Mutations at the interface of a nanobody and an FRG domain-containing protein

Target, an FRG domain-containing protein from Pseudomonadota (possibly one domain of it): MKTRTVTTFAEFVEEVESLSENSDLMLFRGQAKKGNLLPSIARNDPSYDSTEDEKELLKELRRMGSSILPRADMDDWELLVVAQHFGMKTRLLDWTSNPLAALFFACNDWQKGTVYVYALDAMQFLGEPKKGPFETGKTQVIRPNLNNPRIIAQHGWFTAHKFSRKTKKFVPLEKNNEIKTSVLEIKVPEEARPILLKSLERHGVSSRTLFPDLEGLCKYLNWKHANA

Starting nanobody: QVQLVETGGGLVQPGGSLRLSCTASGFSFRYFIMNWVRQAPGKGLEWLSGISEDGSGTYYVDSVKGRFTISRDNAKNTLYLQMNSLQPDDTAVYFCARLDFSMDGGHARLAYWGQGTQVTVSS

Predicted complex (target, then binder):
């Protein structure tokens, strides 16, 4: 996995433009942790096969019905996206086609230290929707079918991961032999984070633009605290 | 390191007013949505109010809307809650909390909290 370091907004934009010149689809992910590009369901124990637990989660979401679902006839892909939206652990890993959004998520993270933006040259990994999320033979890139203001504002995409029966684990993208050469790591030193957040705000990128429904966010926080 | 320190709690009579303050340090306060949360005796946590980074957006739960006013002073790294028309069921520990965002799960969370300040509304 190739690594670059950026300390200014201009350096970040230059790196993004260079990456995008030879790619039909670049996806970005900002995070505070170095590597471990795994979905939340696998992050603490990638050797645990969570497939049946995730299927049971989807059954529970269907049982909850119209209280939380936008439609009654949602397929398993749509249900996984809903589960991810509610912060449940799934085999989906969040990406964005907006590199400035990824930079915001990296720099705004609560953890001190160096943070990271991962860039994925994603076109060759686009999934076809003929199979369900538990029936695919490889990790694939998907675009969600659900339109909500947050996904639209964040230009949201996902990688859908699988438990490998051959290696008996979920394999991180940066260690996946088919994908790792399509991943670039962009390091952002701790001292650059506030400078970059200021530049992002000046260019119209902030929590307000990425989460355009603050009232909806507040209602979600109340629901989360009431059910915790 | 992130620190949030609430002050301004106390004992007040029903119908009275209090102004809570939360002083922030160890992070760039102006880049974060800030919140007030309370916990009544024997109850769970209740999110009350939030305010955008620049103060232009404010939000309240219905039970406090019109009585409570959230504000911030980014030059002083301080969050405020003006509480008017206090009632006995407003008795709680009040916490200042920072809202963090993560791409993991696509969600916001209240990741940092102060130790709280006690508000008691009693005749």
């Amino acid at each position: 996995m190739k690594t670059r370091t950026v300390t200014t907004f201009a350096e970040f934009v230059e790196e993004v433009e260079s990456l995008s010149e030879n790619s039909d689809l670049m996806l970005f992910r900002g995070q505070a942790k170095k590597g471990n590009l795994l979905p939340s369901i696998a992050r603490n124990d990638p050797s645990y096969d969570s497939t049946e637990d995730e299927k049971e989660l989807l059954k529970e979401l269907r049982r909850m019905g119209s209280s939380i679902l936008p439609r009654a006839d949602m397929d398993d892909w749509e249900l996984l996206v809903v589960a991810q939206h509610f912060g449940m652990k799934t085999r989906l890993l969040d990406w964005t086609s907006n590199p400035l959004a990824a930079l915001f998520f990296a720099c705004n993270d609560w953890q001190k230290g160096t943070v990271y933006v991962y860039a994925l040259d994603a076109m060759q990994f686009l999934g076809e929707p003929k199979k369900g999320p538990f029936e695919t033979g490889k990790t694939q890139v998907i675009r969600p079918n659900l339109n909500n203001p947050r996904i639209i504002a964040q230009h949201g995409w996902f990688t859908a991961h699988k438990f490998s029966r051959k290696t008996k684990k979920f394999v991180p993208l940066e260690k996946n032999n088919e994908i790792k050469t399509s991943v670039l790591e962009i390091k952002v030193p701790e001292e650059a984070r506030p400078i970059l957040l200021k530049s992002l705000e000046r260019h119209g990128v902030s929590s307000r633009t990425l989460f355009p429904d603050l009232e909806g966010l507040c209602k979600y926080l109340n629901w989360k605290h009431a059910n915790a | 390191q992130v620190q949030l320190v609430e002050t301004g709690g106390g004992l007040v009579q029903p119908g009275g007013s209090l102004r809570l303050s939360c002083t922030a340090s160890g992070f760039s306060f102006r880049y974060f949505i800030m919140n007030w949360v309370r916990q009544a005796p024997g109850k769970g946590l209740e999110w009350l109010s939030g305010i955008s980074e620049d103060g232009s957006g404010t939000y309240y739960v219905d039970s406090v809307k019109g009585r409570f006013t959230i504000s911030r002073d980014n030059a002083k790294n301080t969050l405020y809650l003006q509480m008017n028309s206090l009632q006995p069921d407003d008795t709680a520990v009040y916490f200042c909390a920072r809202l963090d965002f993560s791409m993991d799960g696509g969600h916001a969370r209240l990741a940092y909290w102060g130790q709280g300040t006690q508000v008691t509304v009693s005749s």

The site is largely helical. The nanobody's CDR1 meets target Asn108, Leu197 and Lys198, and its CDR2 lies along Ser207, Arg208, Leu214 and Glu215. CDR3 reaches the target strands bearing Arg29, Gly30 and Asp94, as well as Phe105 and the loop residue Trp110. Numbering is sequential along each chain and follows no antibody scheme. Nothing here is measured: all structures and effects on binding are computed predictions. Each candidate is made from and compared with the working design, the best so far.

Met103Ala, in CDR3, ranks lower than the starting design. Methionine rests against target Arg29, Gly30, Asp94, Trp95, Thr96 and Phe105, whereas the alanine candidate cannot be placed reliably. A methyl group probably fills too little of this space, and the mutation is dropped.

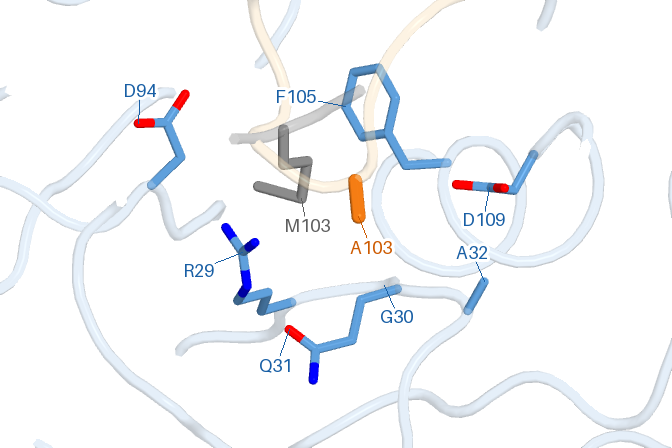
Met103Ala near target Arg29, Gly30, Asp94 and Phe105, with the old side chain gray, the new one orange and target residues blue. These views use one predicted model apiece and draw its polar contacts as dashes; the description keeps to bonds found in a majority of the models.

Met103Gln/Gly105Asn/His107Lys ranks higher and becomes the working design. Gln103 stays against target Arg29 and Phe105 and adds a hydrogen bond to the Gly30 backbone. Asn105 bonds to the backbone of target Gln84, which glycine only grazed. Lys107 gives up histidine's contacts with target Gly87 and Arg150, and binder Leu99 leaves target Leu217. Pairing amides with the target backbone may outweigh these losses, though no mutation is isolated.

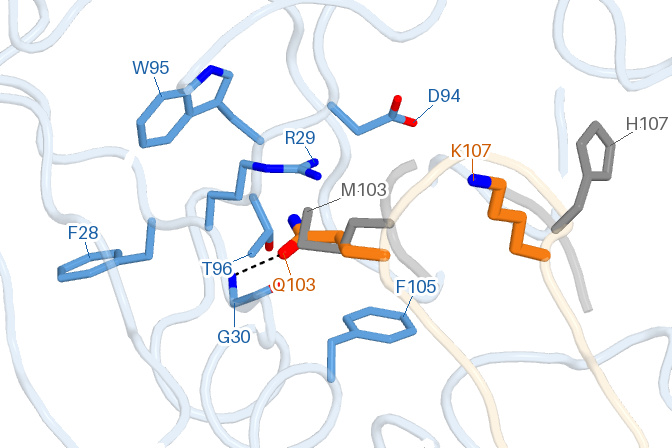
Met103Gln and His107Lys, with target Phe28, Arg29, Gly30 and Phe105.

Gln103Ala/Leu110Thr ranks far lower and is discarded. No dependable binding arrangement emerges. Alanine lacks the amide that bonded to target Gly30, and threonine is shorter and more polar than the leucine that lay against target His225, so either could contribute.

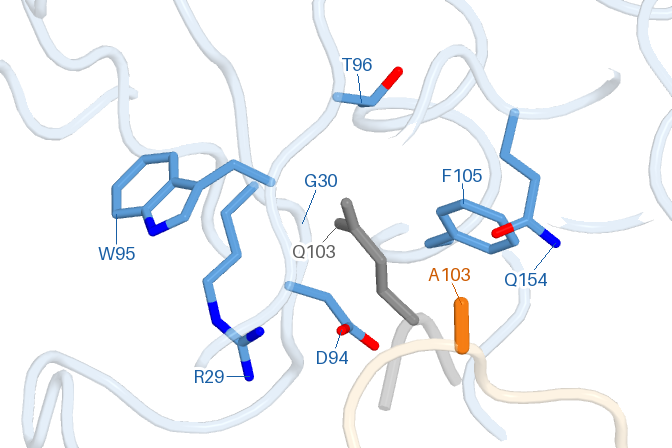
Gln103Ala beside target Arg29, Gly30 and Phe105.

Ile33Lys/Asp104Tyr also ranks far worse, leaving the working design unchanged and the candidate's position uncertain. Lysine puts a charge where isoleucine touched hydrophobic target Leu214, while tyrosine cannot replace the aspartate's salt bridges to target Arg29 and Arg43. Both are plausible mismatches.

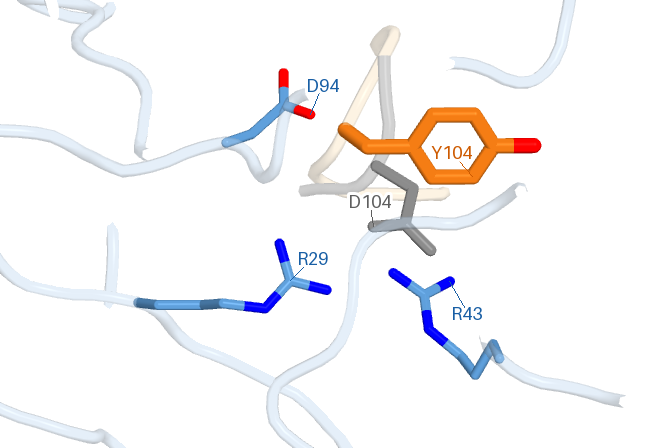
Asp104Tyr laid onto the earlier design's pose, with target Arg29, Arg43 and Asp94.

With Arg109Leu/Tyr112Lys, the candidate ranks lower and is set aside. Binder Tyr112 hydrogen-bonds to the backbone of target Trp110, but lysine finds no lasting partner. Binder position 109 remains marginal, brushing target Leu221 instead of Trp110, and binder Tyr31 loses target Leu197. Losing the tyrosine at 112 seems the likelier cost.

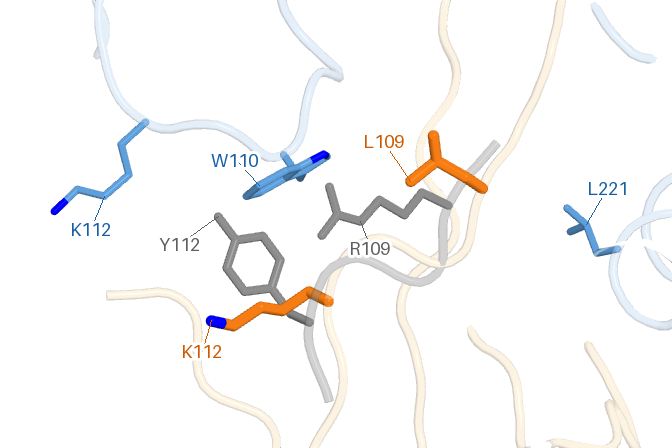
Tyr112Lys and Arg109Leu, with target Trp110, Lys112 and Leu221.

The CDR1 pair Tyr31Phe/Ile33Leu ranks better and is carried forward. Phe31 keeps target Leu197 and Lys198, adds Pro194, and bonds through its backbone to Asn108. Leu33 covers target Leu214 as isoleucine did. Elsewhere, binder Ser52 meets target Arg208, binder Asp62 forms a salt bridge with target Lys219, and binder Trp47 shifts its packing from target Asn222 to Lys219. A ring without a hydroxyl may better suit the nonpolar proline and leucine, although the gain could be spread across these changes.

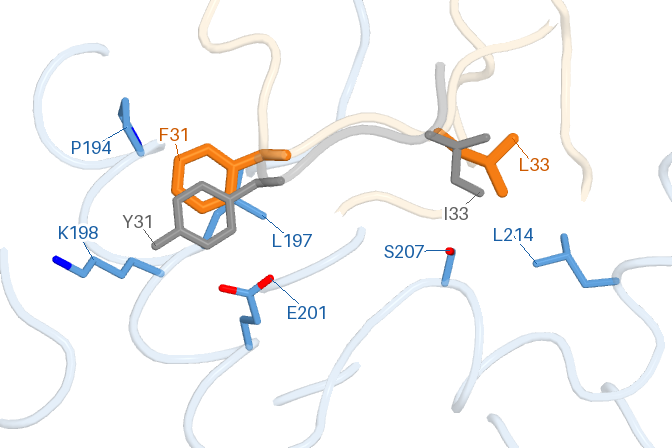
Tyr31Phe and Ile33Leu, with target Pro194, Leu197, Lys198 and Leu214.

Phe101Trp/Ser102Met/Gln103Tyr ranks far lower and is not kept. Binder Phe101 sits among target Phe104, Phe105, Phe211, Leu214 and Leu217, Ser102 makes little contact, and Gln103 bonds to the backbones of target Phe28 and Gly30. Enlarging all three leaves no trustworthy complex, perhaps through crowding and loss of the amide.

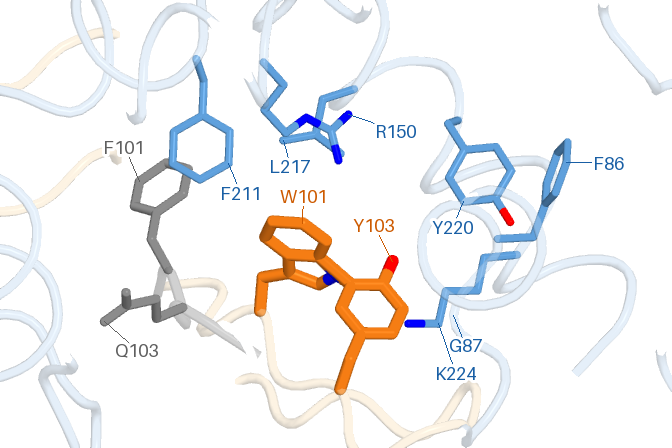
Phe101Trp and Gln103Tyr superimposed on the earlier design's pose, with target Phe86, Arg150, Phe211 and Leu217.

Phe31Val/Leu110Thr/Ala111Ser ranks far worse as well, so the working design stands. The original residues lie against the target's Leu197 patch, Leu221 and Trp110, respectively, and the candidate has no well-defined placement. Smaller or more polar side chains probably cover these surfaces poorly.

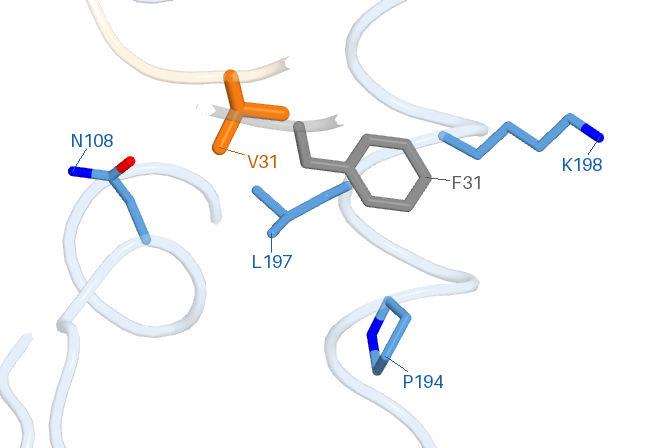
Phe31Val beside target Asn108, Pro194, Leu197 and Lys198.

Tyr59Arg/Lys107Arg ranks lower and is dropped. Arg59 retains target Glu215 but loses Leu214, which the tyrosine covered. Arg107, replacing a scarcely engaged lysine, comes near target Lys224 and may be repelled by it. Binder Phe101 also loses target Leu214, and binder Trp47 and Asp62 part from target Lys219.

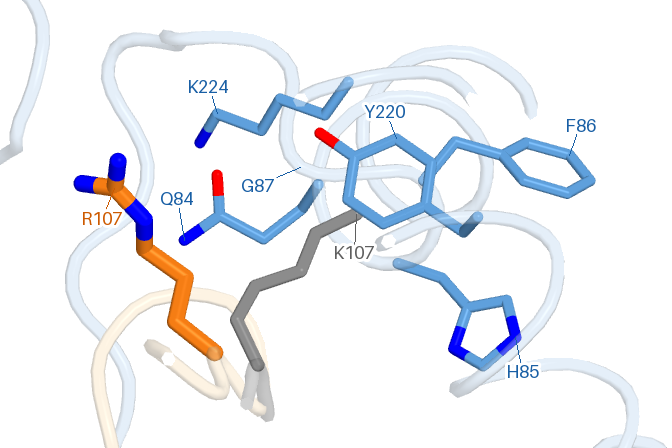
Lys107Arg, with target Gly87, Tyr220 and Lys224.

In CDR2, Ser52Lys/Asp54Ile ranks far lower and is rejected. Lys52 adds target Leu214 to serine's contact with Arg208, and Ile54 reaches Arg208 where aspartate had no stable partner. However, the hydrogen bond from binder Ser56 to that arginine disappears, as do the contacts of binder Trp47 and Asp62 with target Lys219. Making the loop more positive beside an arginine may cost more than the added packing returns.

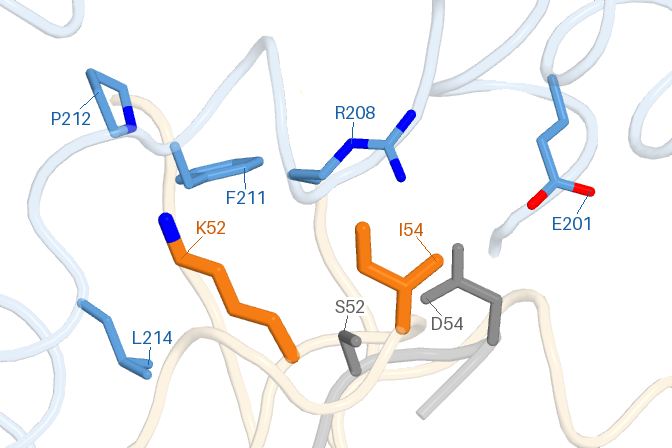
Ser52Lys and Asp54Ile, with target Glu201, Arg208 and Leu214.

Phe32Tyr/Leu99Met ranks higher, and both mutations enter the working design. Tyr32 touches target Asn108 just as phenylalanine did, while position 99 moves from target Leu221 to Cys218. Flexible methionine may fit this helix more comfortably, but the contacts do not clearly explain the gain.

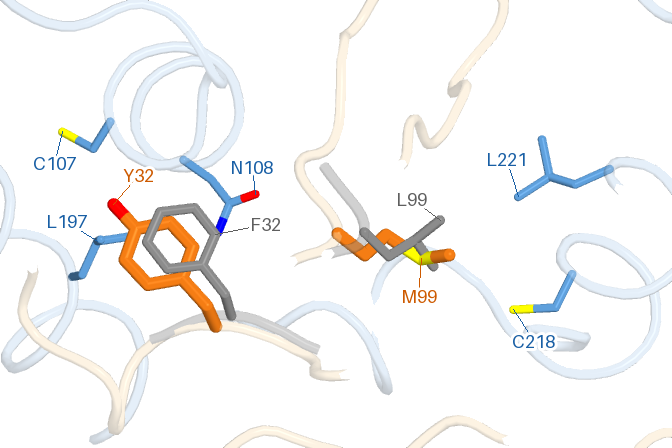
Phe32Tyr and Leu99Met, with target Asn108, Cys218 and Leu221.

Arg98Leu ranks far higher and is retained. Arginine only skims target Asp109 and Trp110, whereas leucine settles against the tryptophan. Binder Tyr32 also moves from target Asn108 to Trp110, and the backbone of binder Phe31 regains its bond to Asn108. This single mutation owns the gain, probably because it helps build a hydrophobic cluster around the indole ring.

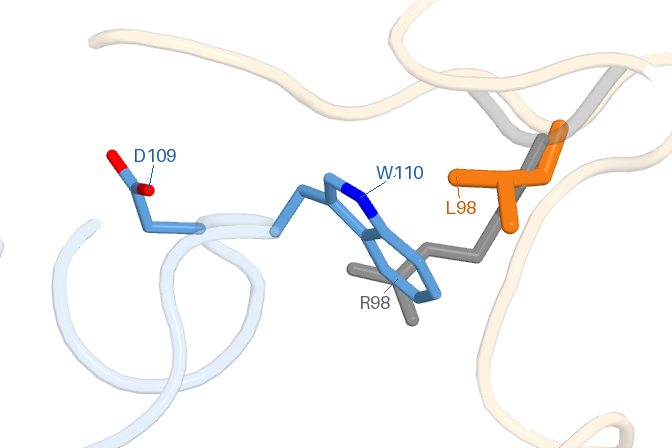
Arg98Leu beside target Asp109 and Trp110.

Asn105Asp/Lys107Glu ranks worse and is not adopted. Binder Asn105 hydrogen-bonds to the backbones of target Gln84 and His85, and through its own backbone to Asp94 and Arg150. Aspartate loses this network and sits near target Asp94, suggesting repulsion. Position 107 stays peripheral. Binder Leu110 gains target Leu221, but binder Phe31 loses its bond to target Asn108.

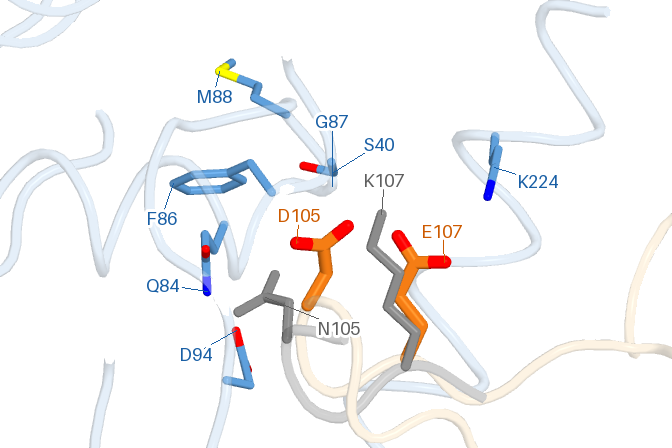
Asn105Asp and Lys107Glu, with target Gln84, Asp94 and Lys224.

Arg109Asp ranks lower, so the arginine stays. The mutation trades a salt bridge with target Asp109 for one with Lys224 and a hydrogen bond to His225. Contacts also appear at target Leu221 and Arg150, while binder Asn105 loses its bond to target Gln84. The lost interactions may matter more than the new ones, though the contacts alone leave this unresolved.

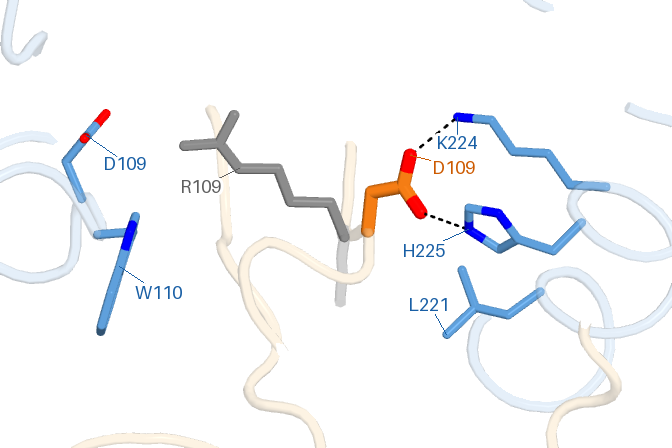
Binder Arg109Asp, with target Asp109, Trp110, Lys224 and His225.

Phe27Trp/Phe31Trp/Gln103Ala ranks worse and is discarded. Trp27 loses phenylalanine's contact with target Trp110, and Trp31 keeps target Leu197 and Lys198 but not Pro194. Ala103 forfeits the bonds to target Phe28 and Gly30. Binder Asn105 shifts from target Gln84 and Arg150 toward Asp94 and Phe105, and binder Tyr32 gains a bond to the target Asp109 backbone. Alanine at 103 thus permits a defined complex here, but its share of the decline is unknown.

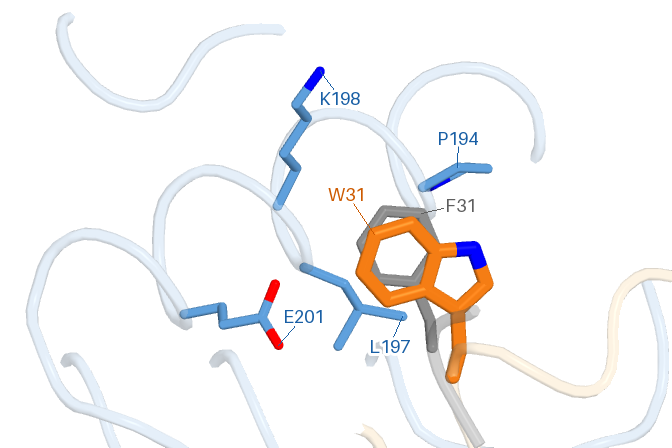
Phe31Trp beside target Pro194, Leu197, Lys198 and Glu201.

The best design overall carries Tyr31Phe/Phe32Tyr/Ile33Leu/Arg98Leu/Leu99Met/Met103Gln/Gly105Asn/His107Lys. It ranks far higher than the start, and its interface is predicted with confidence.

Final nanobody: QVQLVETGGGLVQPGGSLRLSCTASGFSFRFYLMNWVRQAPGKGLEWLSGISEDGSGTYYVDSVKGRFTISRDNAKNTLYLQMNSLQPDDTAVYFCALMDFSQDNGKARLAYWGQGTQVTVSS

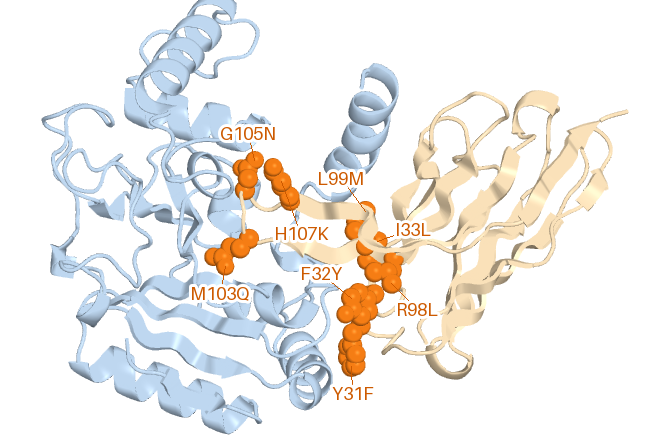
The whole final complex, with the target pale blue, the binder pale orange and side chains that differ from the start as orange spheres.

The predictions favor a binder that surrounds target Trp110 with nonpolar and aromatic side chains. Leucine at 98 has the clearest support, accompanied by binder Phe27, Tyr32, Ala111 and Tyr112. They also favor phenylalanine at 31 against target Pro194, Leu197 and Lys198, phenylalanine at 101 among the target's aromatic rings, leucine at 33 and tyrosine at 59 over target Leu214, and methionine at 99 by target Cys218.

Among polar contacts, the predictions favor amides at binder 103 and 105 to pair with the target backbone, aspartate at 104 facing target Arg29 and Arg43, and arginine at 109 facing target Asp109. They disfavor alanine at 103, greater bulk across 101 to 103, small polar replacements at 110 and 111, added negative charge near target Asp94, and added positive charge near target Arg208 or Leu214. Most of these preferences come from mutations made together, so they are less certain for any one position than for the combination.